# Shaping a nanobody against a bacterial response regulator

An arginine stands out at this site on a bacterial response regulator, offering both a charge and a long side chain to pack against. It sits on a helix beside a strand whose backbone is available for pairing. The binder is a nanobody, and both chains are numbered sequentially rather than by an antibody scheme. All structures here are modeled, so read every effect on binding as a prediction, not a measurement.

Target: MTLGSQRRALIVEDEYLFAMSLAVDMQALGFDTCDVAANAQDAFLQAMENLPDIVLMDVNLEGGREGIEAARWLREVGDVPVVFVTAYTDRDTVERIHEQVPDAPVIAKTLYRERLPSVVAAVQASW

Starting nanobody: QVQLVESVGGLVQPGDSLRLSCAASGPNFNWPLIAWFRQVPGKEREFVSHILPGDETDYADSVEGRFTISRDSAKRTVYLQMNTLAPEDTAAYYCAASLLLVDNLRPVEVYSSWGQGTLVTVSS

In silico complex, binder last:
């Protein structure tokens, strides 16, 4: 828990209270900086200014599946680990995620508190 | 794309034990969920056991208490220890992997990567 090992999370989620809940959980997991973006454009601009160590991405942004393409771009720009946390786990959505961002975990929003710690640990172990 | 390779199975007697391993490899490797399934010819694959990244486990009723799933993250390997084997355990065993964490993790449709399978035969 030192300032010299700062880890930054970027949370891309347009539901403010849920985004804050994710930020609290990520801070407890050792991410000293937890920034929030409410849409794909803001997420991209924030990442380009300061590349995060992990992104928590909602699939449904601005009424569409823009989170999938945003995650793909972030992977291409900085090879940033992406974890999807989303209410949309239907077959078509999961297939599109698998096609565009094949190595990104997908957590159902109803399970985030239960699953986020172990998924983040697994991502960090790959670093 | 995760690649999964099961160890060689075997022919054993009722009451014997056997340990299977599943080695995972590939670039950009992440481990949310690894499972074992088995299949008797002419039947659909059935869930045997899974292990989540935090080492939480689940077992099919037919194997609970006899089979144990475990992980060695340093070796990127998952094991299935099968004790007290019976003829009804005869099957092709497959390891599988998934990045999808939903409520029901037993359906085959949850898993996107599969090993080639290995045969375990328990004499009748």
């Amino acid at each position: 828990m030192t300032l010299g090992s700062q880890r930054r999370a970027l949370i891309v989620e347009d539901e403010y209270l849920f985004a804050m809940s994710l930020a609290v959980d990520m801070q407890a997991l050792g991410f000293d900086t937890c920034d929030v973006a409410a849409n794909a454009q803001d997420a991209f601009l924030q990442a380009m200014e300061n590349l995060p160590d992990i992104v928590l991405m909602d699939v449904n942004l601005e009424g569409g599946r823009e989170g999938i393409e945003a995650a793909r771009w972030l992977r291409e720009v900085g090879d940033v680990p992406v974890v999807f946390v989303t209410a949309y786990t239907d077959r078509d959505t999961v297939e599109r995620i698998h096609e565009q961002v094949p190595d990104a975990p997908v957590i159902a929003k109803t399970l985030y508190r239960e699953r986020l710690p172990s998924v983040v640990a697994a991502v960090q172990a790959s670093w | 794309q995760v690649q999964l390779v099961e160890s060689v199975g075997g022919l054993v007697q009722p009451g014997d034990s056997l340990r299977l391993s599943c080695a995972a490899s590939g670039p950009n490797f992440n481990w949310p969920l690894i499972a074992w399934f088995r299949q008797v010819p002419g039947k659909e694959r059935e869930f045997v056991s899974h292990i989540l990244p935090g080492d939480e486990t689940d077992y099919a009723d037919s194997v609970e208490g006899r089979f144990t799933i475990s992980r060695d993250s340093a070796k990127r390997t998952v094991y299935l220890q099968m004790n007290t084997l019976a003829p009804e355990d005869t099957a092709a065993y497959y390891c599988a992997a998934s990045l999808l964490l939903v409520d029901n993790l037993r359906p085959v449709e949850v898993y996107s990567s599969w090993g080639q399978g290995t045969l375990v035969t328990v004499s009748s």

At the start, the binder's CDR3 pairs with the backbone of target Val106 and Ala108, CDR2 meets target Arg115, and CDR1 lies near target Asp103. Each mutant is built on the best design so far and compared with it. Substitutions always refer to the binder.

## CDR1 and CDR2 at the rim

The first mutant combines N28R in CDR1 with G54D in CDR2. Asn28 packs against target Asp103, while Gly54 only grazes target Ser118. The result is a predicted gain, and both substitutions carry forward. Arg28 forms a salt bridge with target Asp79 and rests against target Trp127, whereas Asp54 still makes little contact. The new charge pair is a plausible reason, though it is not tested alone.

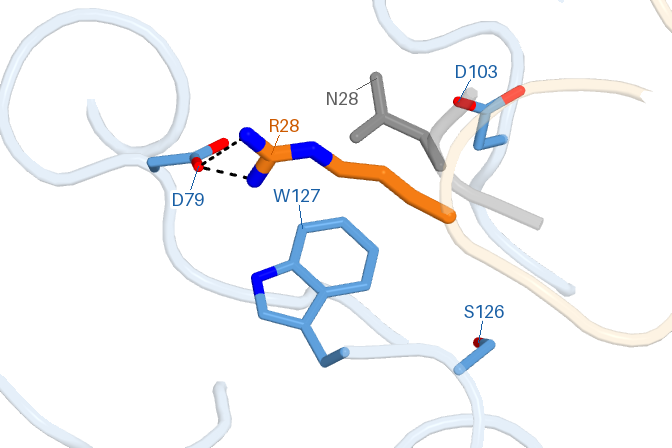
N28R near target Asp79, Asp103 and Trp127, with the old side chain gray, the new one orange and target residues blue. The close-ups each come from a single predicted structure, whose polar contacts are dashed; the description keeps to bonds found in a majority of the models.

F29H and D54L replace a CDR1 phenylalanine whose backbone hydrogen-bonds to target Ser126 and the aspartate skimming target Ser118. Computed binding goes down, so neither stays. His29 packs on target Asp103 without the Ser126 bond, and Leu54 lies against target Pro117 and Ser118. Binder Arg28 leaves target Trp127 as binder Asn30 moves in, suggesting a rearranged CDR1.

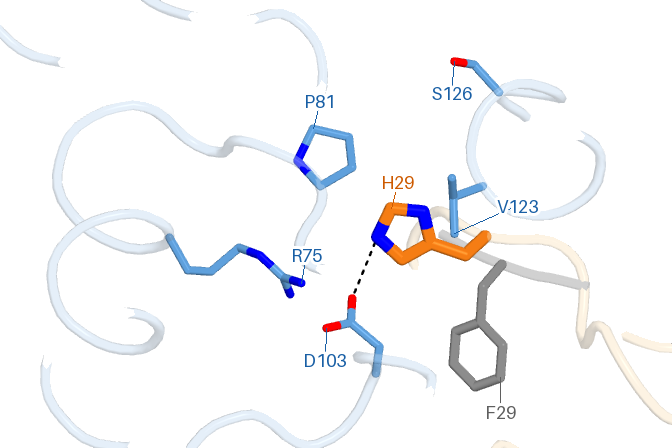
F29H with target Arg75, Asp103 and Ser126.

## CDR3 along the target's strand

N30L changes a CDR1 residue that brushes target Ala122 and Ser126. With it comes L101W, at a CDR3 leucine that pairs with the strand and packs on target Ile107 and Arg115. Predicted affinity is far lower, and the mutant is dropped. Leu30 reaches target Pro105 and Val123, while Trp101 adds target Pro105 and Val119. The pose shifts, however, and binder Pro53 loses target Ser118. The two side chains may compete for room around Pro105 in this background.

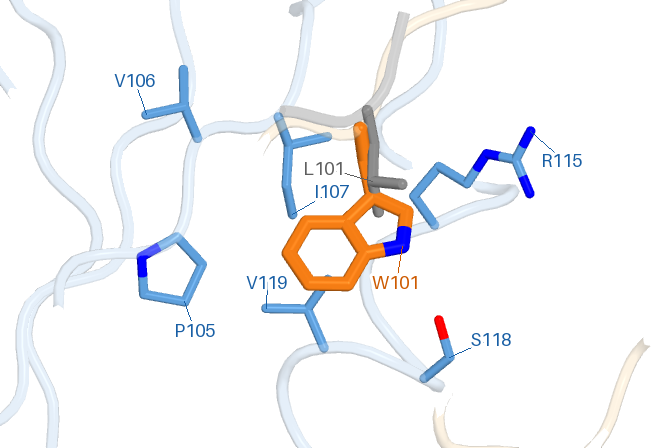
L101W with target Pro105, Ile107, Arg115 and Val119.

The next mutant carries D54V, L99Y, L101F and V102L. Binder Asp54 grazes target Ser118, and in CDR3 Leu99 covers target Asp103 to Pro105, Leu101 sits on Ile107 and Arg115, and Val102 touches Thr89. The set is expected to hurt and is not kept. Val54 gains a backbone hydrogen bond to target Ser118 and Leu102 one to Arg115, while Phe101 spreads onto Pro105 and Val119. Yet Tyr99 misses target Ala104 and binder Leu100 leaves Thr89, so three larger CDR3 residues together may seat the loop less well.

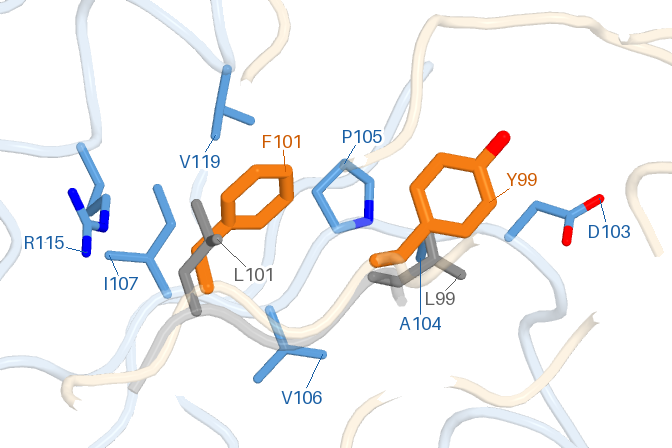
L101F and L99Y with target Asp103, Pro105, Ile107 and Arg115.

Now N30L is paired with L99Y. Binder Asn30 has only glancing contact with target Ala122 and Ser126, and Leu99 lies over the target's Asp103 to Pro105 loop. Computed binding goes up, making this the best design so far. Leu30 packs on target Pro105 and Val123, and Tyr99 keeps the leucine's contacts, including the backbone bond to target Val106. The binder's first two residues gain backbone bonds to target Asp103, and its Val102 gains one to Arg115, although its Glu56 loses the salt bridge to that arginine. Covering a nonpolar patch with leucine is a reasonable explanation, but the credit belongs to the pair.

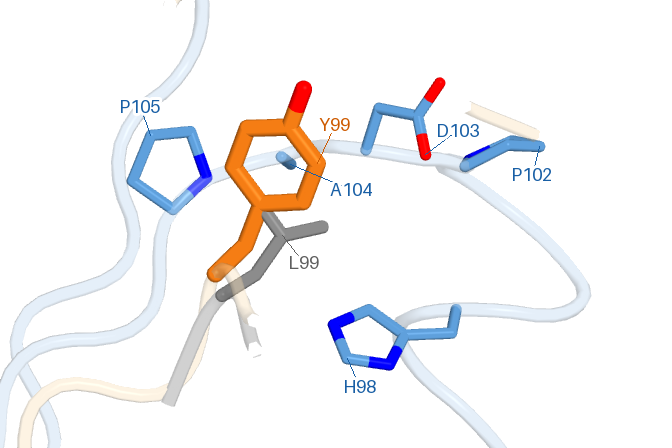
L99Y with target His98, Asp103, Ala104 and Pro105.

## The surface around target Ile107 and Arg115

W31V, L52Y, L101Q and V102Q span all three CDRs. Trp31 skims target Ala122 and Ala125, Leu52 packs on Ser118, Leu101 on Ile107 and Arg115, and Val102 on Thr89. This brings a large predicted loss, and all four are discarded. Gln101 keeps the strand pairing and hydrogen-bonds to target Arg115, and Tyr52 moves onto that arginine. However, Val31 has no lasting contact, Gln102 has little, and binder Pro53 and Asp54 lose their packing on the helix. A new polar bond probably cannot repay that loss.

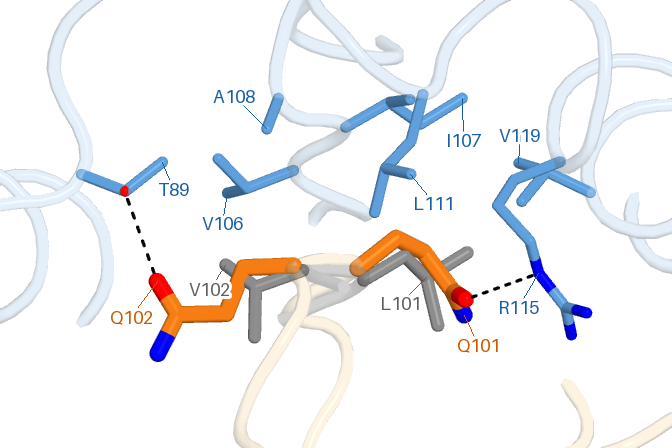
L101Q and V102Q with target Thr89, Ile107 and Arg115.

D58N alters a CDR2 residue with no stable target contact, while L101W again replaces the leucine on target Ile107 and Arg115. Predicted affinity is essentially unchanged, so the best design so far stands. Asn58 stays clear of the target, and Trp101 extends its packing to target Val106, Ser118 and Val119. With binder Tyr99 and Leu30 present, the large ring appears to fit, though without evident benefit.

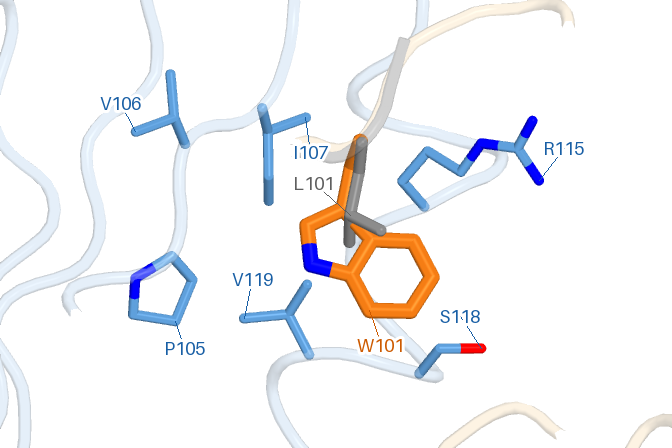
L101W with target Val106, Ile107, Ser118 and Val119.

Another mutant joins L101W, at that same leucine, to Y111F, at a CDR3 tyrosine that does not engage the target. Computed binding holds about level, and nothing carries forward. Trp101 makes the same broad contacts, Phe111 makes no steady ones, and binder Tyr99 slips off target Ala104. Touching more residues does not by itself improve the prediction.

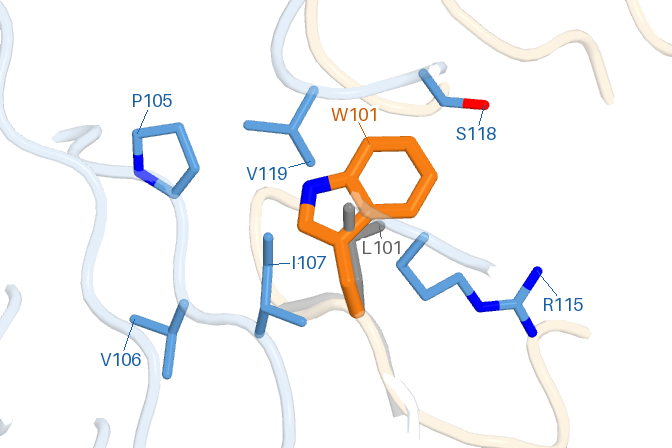
L101W with target Ile107, Arg115 and Val119.

L30V, D54G, Y99F and L101I come next. The outgoing Leu30 packs on target Pro105 and Val123, Asp54 on Ser118, Tyr99 on the Asp103 loop, and Leu101 on Ile107 and Arg115. Together they are expected to reduce affinity, and they are set aside. Phe99 keeps the tyrosine's contacts, but Val30 trades target Pro105 for Ala122, Gly54 hardly reaches Ser118, and Ile101 loses Ile107. Binder Val102 and Asp103 also lose their backbone bonds to target Arg115. Thinner packing may be responsible.

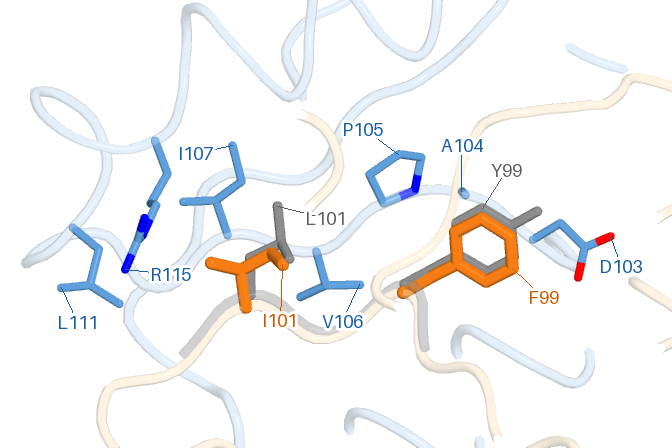
L101I and Y99F with target Asp103, Pro105, Ile107 and Arg115.

Y99F and L101I are then tried by themselves, replacing the tyrosine on the target's Asp103 loop and the leucine on its Ile107 and Arg115. Predicted affinity is again lower, so both revert. Each new residue keeps its predecessor's partners, but binder Pro53 leaves the helix and binder Val102 loses its bond to target Arg115, even as the Glu56 salt bridge returns. Isoleucine's branching near the backbone, or the missing hydroxyl, may subtly reposition the loop.

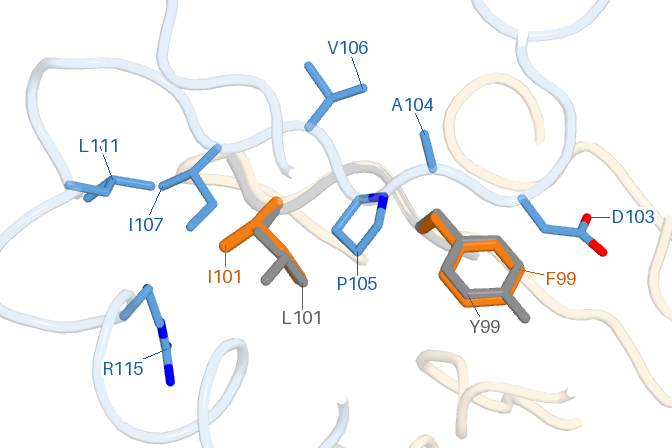
L101I and Y99F with target Ala104, Val106, Ile107 and Arg115.

## The loops facing the target's helix

P53Y replaces the CDR2 proline on target Ser118 and Ala122, and L101M the leucine on target Ile107 and Arg115. Computed binding falls sharply, and the pair is rejected. Tyr53 adds target Val119, and Met101 matches the leucine's contacts. However, binder Val102, Asp103 and Leu105 all lose interactions with target Arg115. A bulky ring in place of compact proline may disturb the fit against the helix, though methionine could contribute.

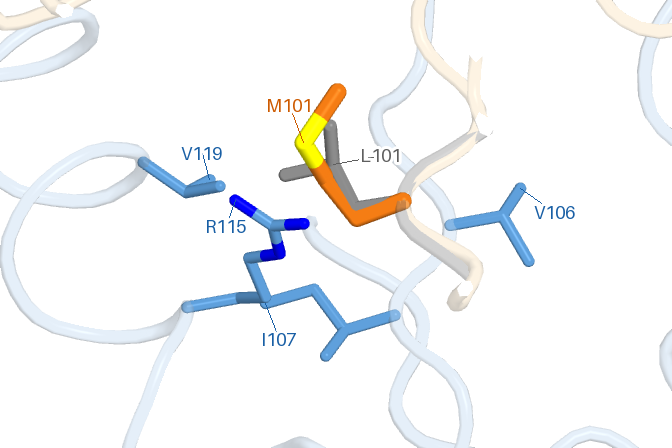
L101M with target Val106, Ile107, Arg115 and Val119.

L30R, L100F, L101F and D103S are made together. Leu30 packs on target Pro105 and Val123, Leu100 on Thr89, Val94 and Val106, and Leu101 on Ile107 and Arg115. Binder Asp103 sits near like-charged target Glu114 and bonds to Arg115 through its backbone. The predicted loss is large, and none is retained. The model cannot place this binder reliably, so there are no contacts to interpret. Putting a charge on a nonpolar patch while enlarging two packed leucines is a possible cause.

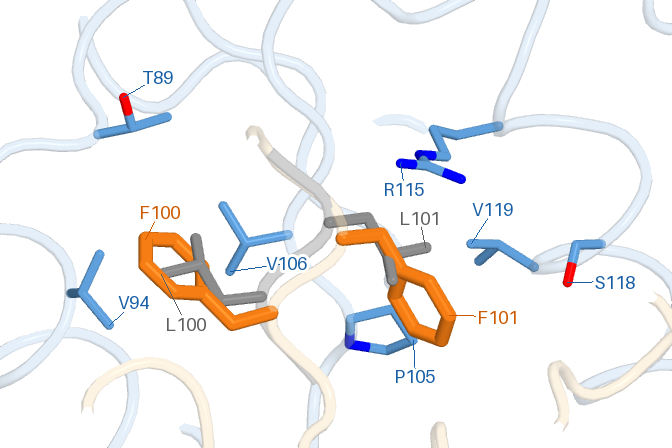
L101F and L100F with target Thr89, Val94, Val106 and Arg115.

D58N, L101W, N104D and Y111F form the next combination. Of the old residues, only Leu101 touches the target steadily, at the strand and Arg115. This mutant is expected to enhance affinity and becomes the best design so far. Trp101 again spans target Val106, Ile107, Arg115, Ser118 and Val119, while the other three make no stable contact. N104D is the only substitution absent from the two neutral mutants, but it is never tested alone, and the contacts do not explain the gain.

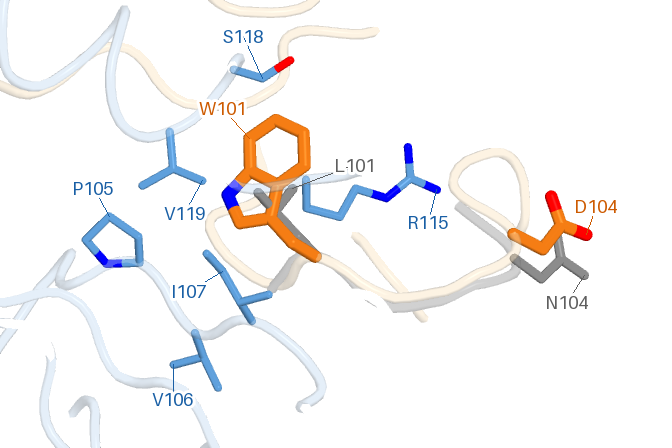
L101W and N104D with target Ile107, Arg115 and Val119.

F29N and L105K replace a CDR1 phenylalanine that now just brushes target Ser126 and a CDR3 leucine packed against target Arg115. Predicted affinity drops steeply, so both are left behind. No dependable pose emerges. Lysine could repel the arginine, and the phenylalanine may support CDR1's shape, but neither idea can be checked here.

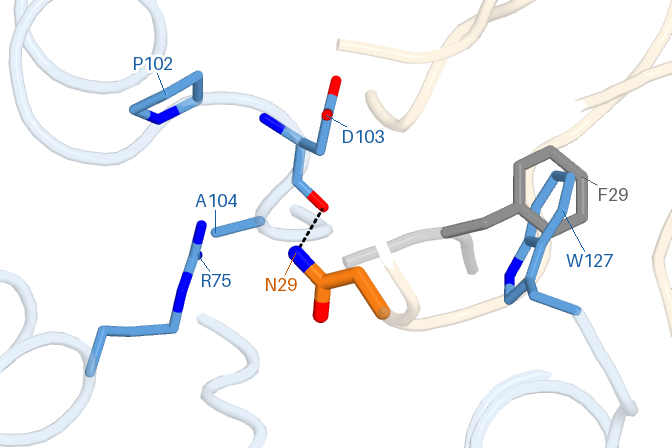
F29N with target Arg75, Asp103 and Trp127.

W31Y and L105Y put tyrosines in place of the CDR1 tryptophan skimming target Ala122 and Ala125 and the leucine on target Arg115. They are expected to hurt badly and are not adopted. Tyr31 barely reaches target Ala122, while Tyr105 both packs on and hydrogen-bonds to Arg115. Binder Leu52, Pro53 and Asp54 all lose interactions with target Ser118, suggesting that CDR2 is displaced.

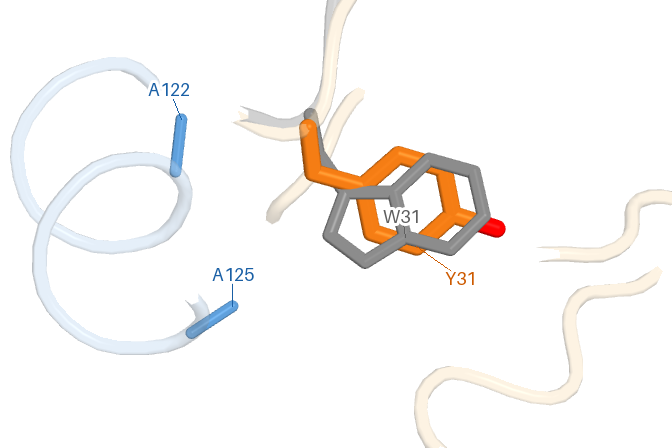
W31Y with target Ala122 and Ala125.

P53N and Y99R change the proline on target Ser118 and Ala122 and the tyrosine on target Asp103 and Pro105. The outcome is a large predicted loss, leaving the best design so far in place. Asn53 hydrogen-bonds to target Ser118 but gives up the proline's packing, and binder Leu52 leaves that serine too. Arg99 keeps the tyrosine's contacts without forming a salt bridge to target Asp103. As with P53Y, losing proline's rigid shape may be the problem, though neither is isolated.

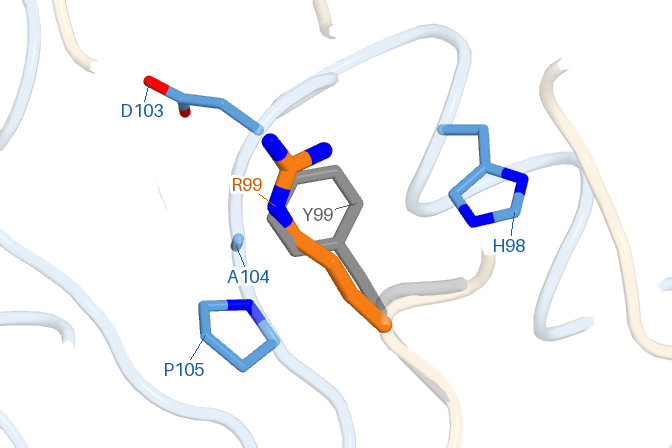
Y99R with target His98, Asp103 and Pro105.

## The whole interface

The best design overall carries N28R, N30L, G54D, D58N, L99Y, L101W, N104D and Y111F. Its predicted affinity is far higher than the starting nanobody's, and its interface is modeled with confidence.

Final nanobody: QVQLVESVGGLVQPGDSLRLSCAASGPRFLWPLIAWFRQVPGKEREFVSHILPDDETNYADSVEGRFTISRDSAKRTVYLQMNTLAPEDTAAYYCAASYLWVDDLRPVEVFSSWGQGTLVTVSS

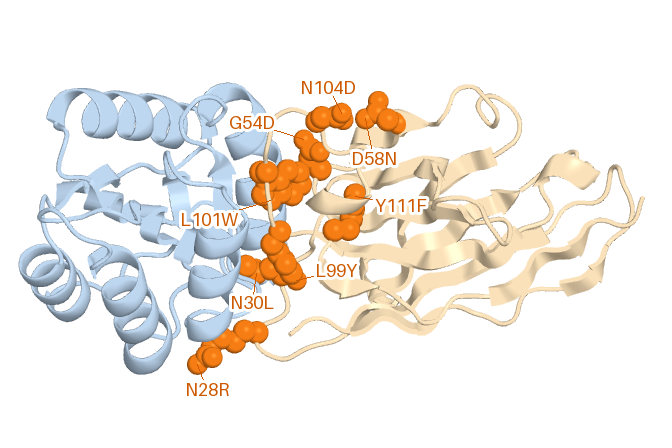
The final complex, with the target pale blue, the binder pale orange and the side chains that differ from the start as orange spheres.

The predictions favor a CDR3 whose positions 99 and 101 pair with the backbone of target Val106 and Ala108. They favor binder Tyr99 over target Pro105, with Leu100 and Val102 against target Thr89. Binder position 101 suits leucine or, in the right background, tryptophan on target Ile107 and Arg115. That arginine is best met by backbone bonds from binder Val102 and Asp103 and by packing from Leu105; the Glu56 salt bridge appears dispensable.

At the rim, the favored arrangement puts binder Arg28 beside target Asp79, Leu30 on target Pro105 and Val123, and Leu52, Pro53 and Asp54 around target Ser118.

The predictions argue against replacing binder Phe29, Trp31, Pro53 or Leu105, putting isoleucine or glutamine at 101, or placing arginine at 30 or 99, although each warning comes from mutants with several substitutions. Above all, they discourage adding contacts at the cost of CDR2's packing on the helix or CDR3's hold on target Arg115.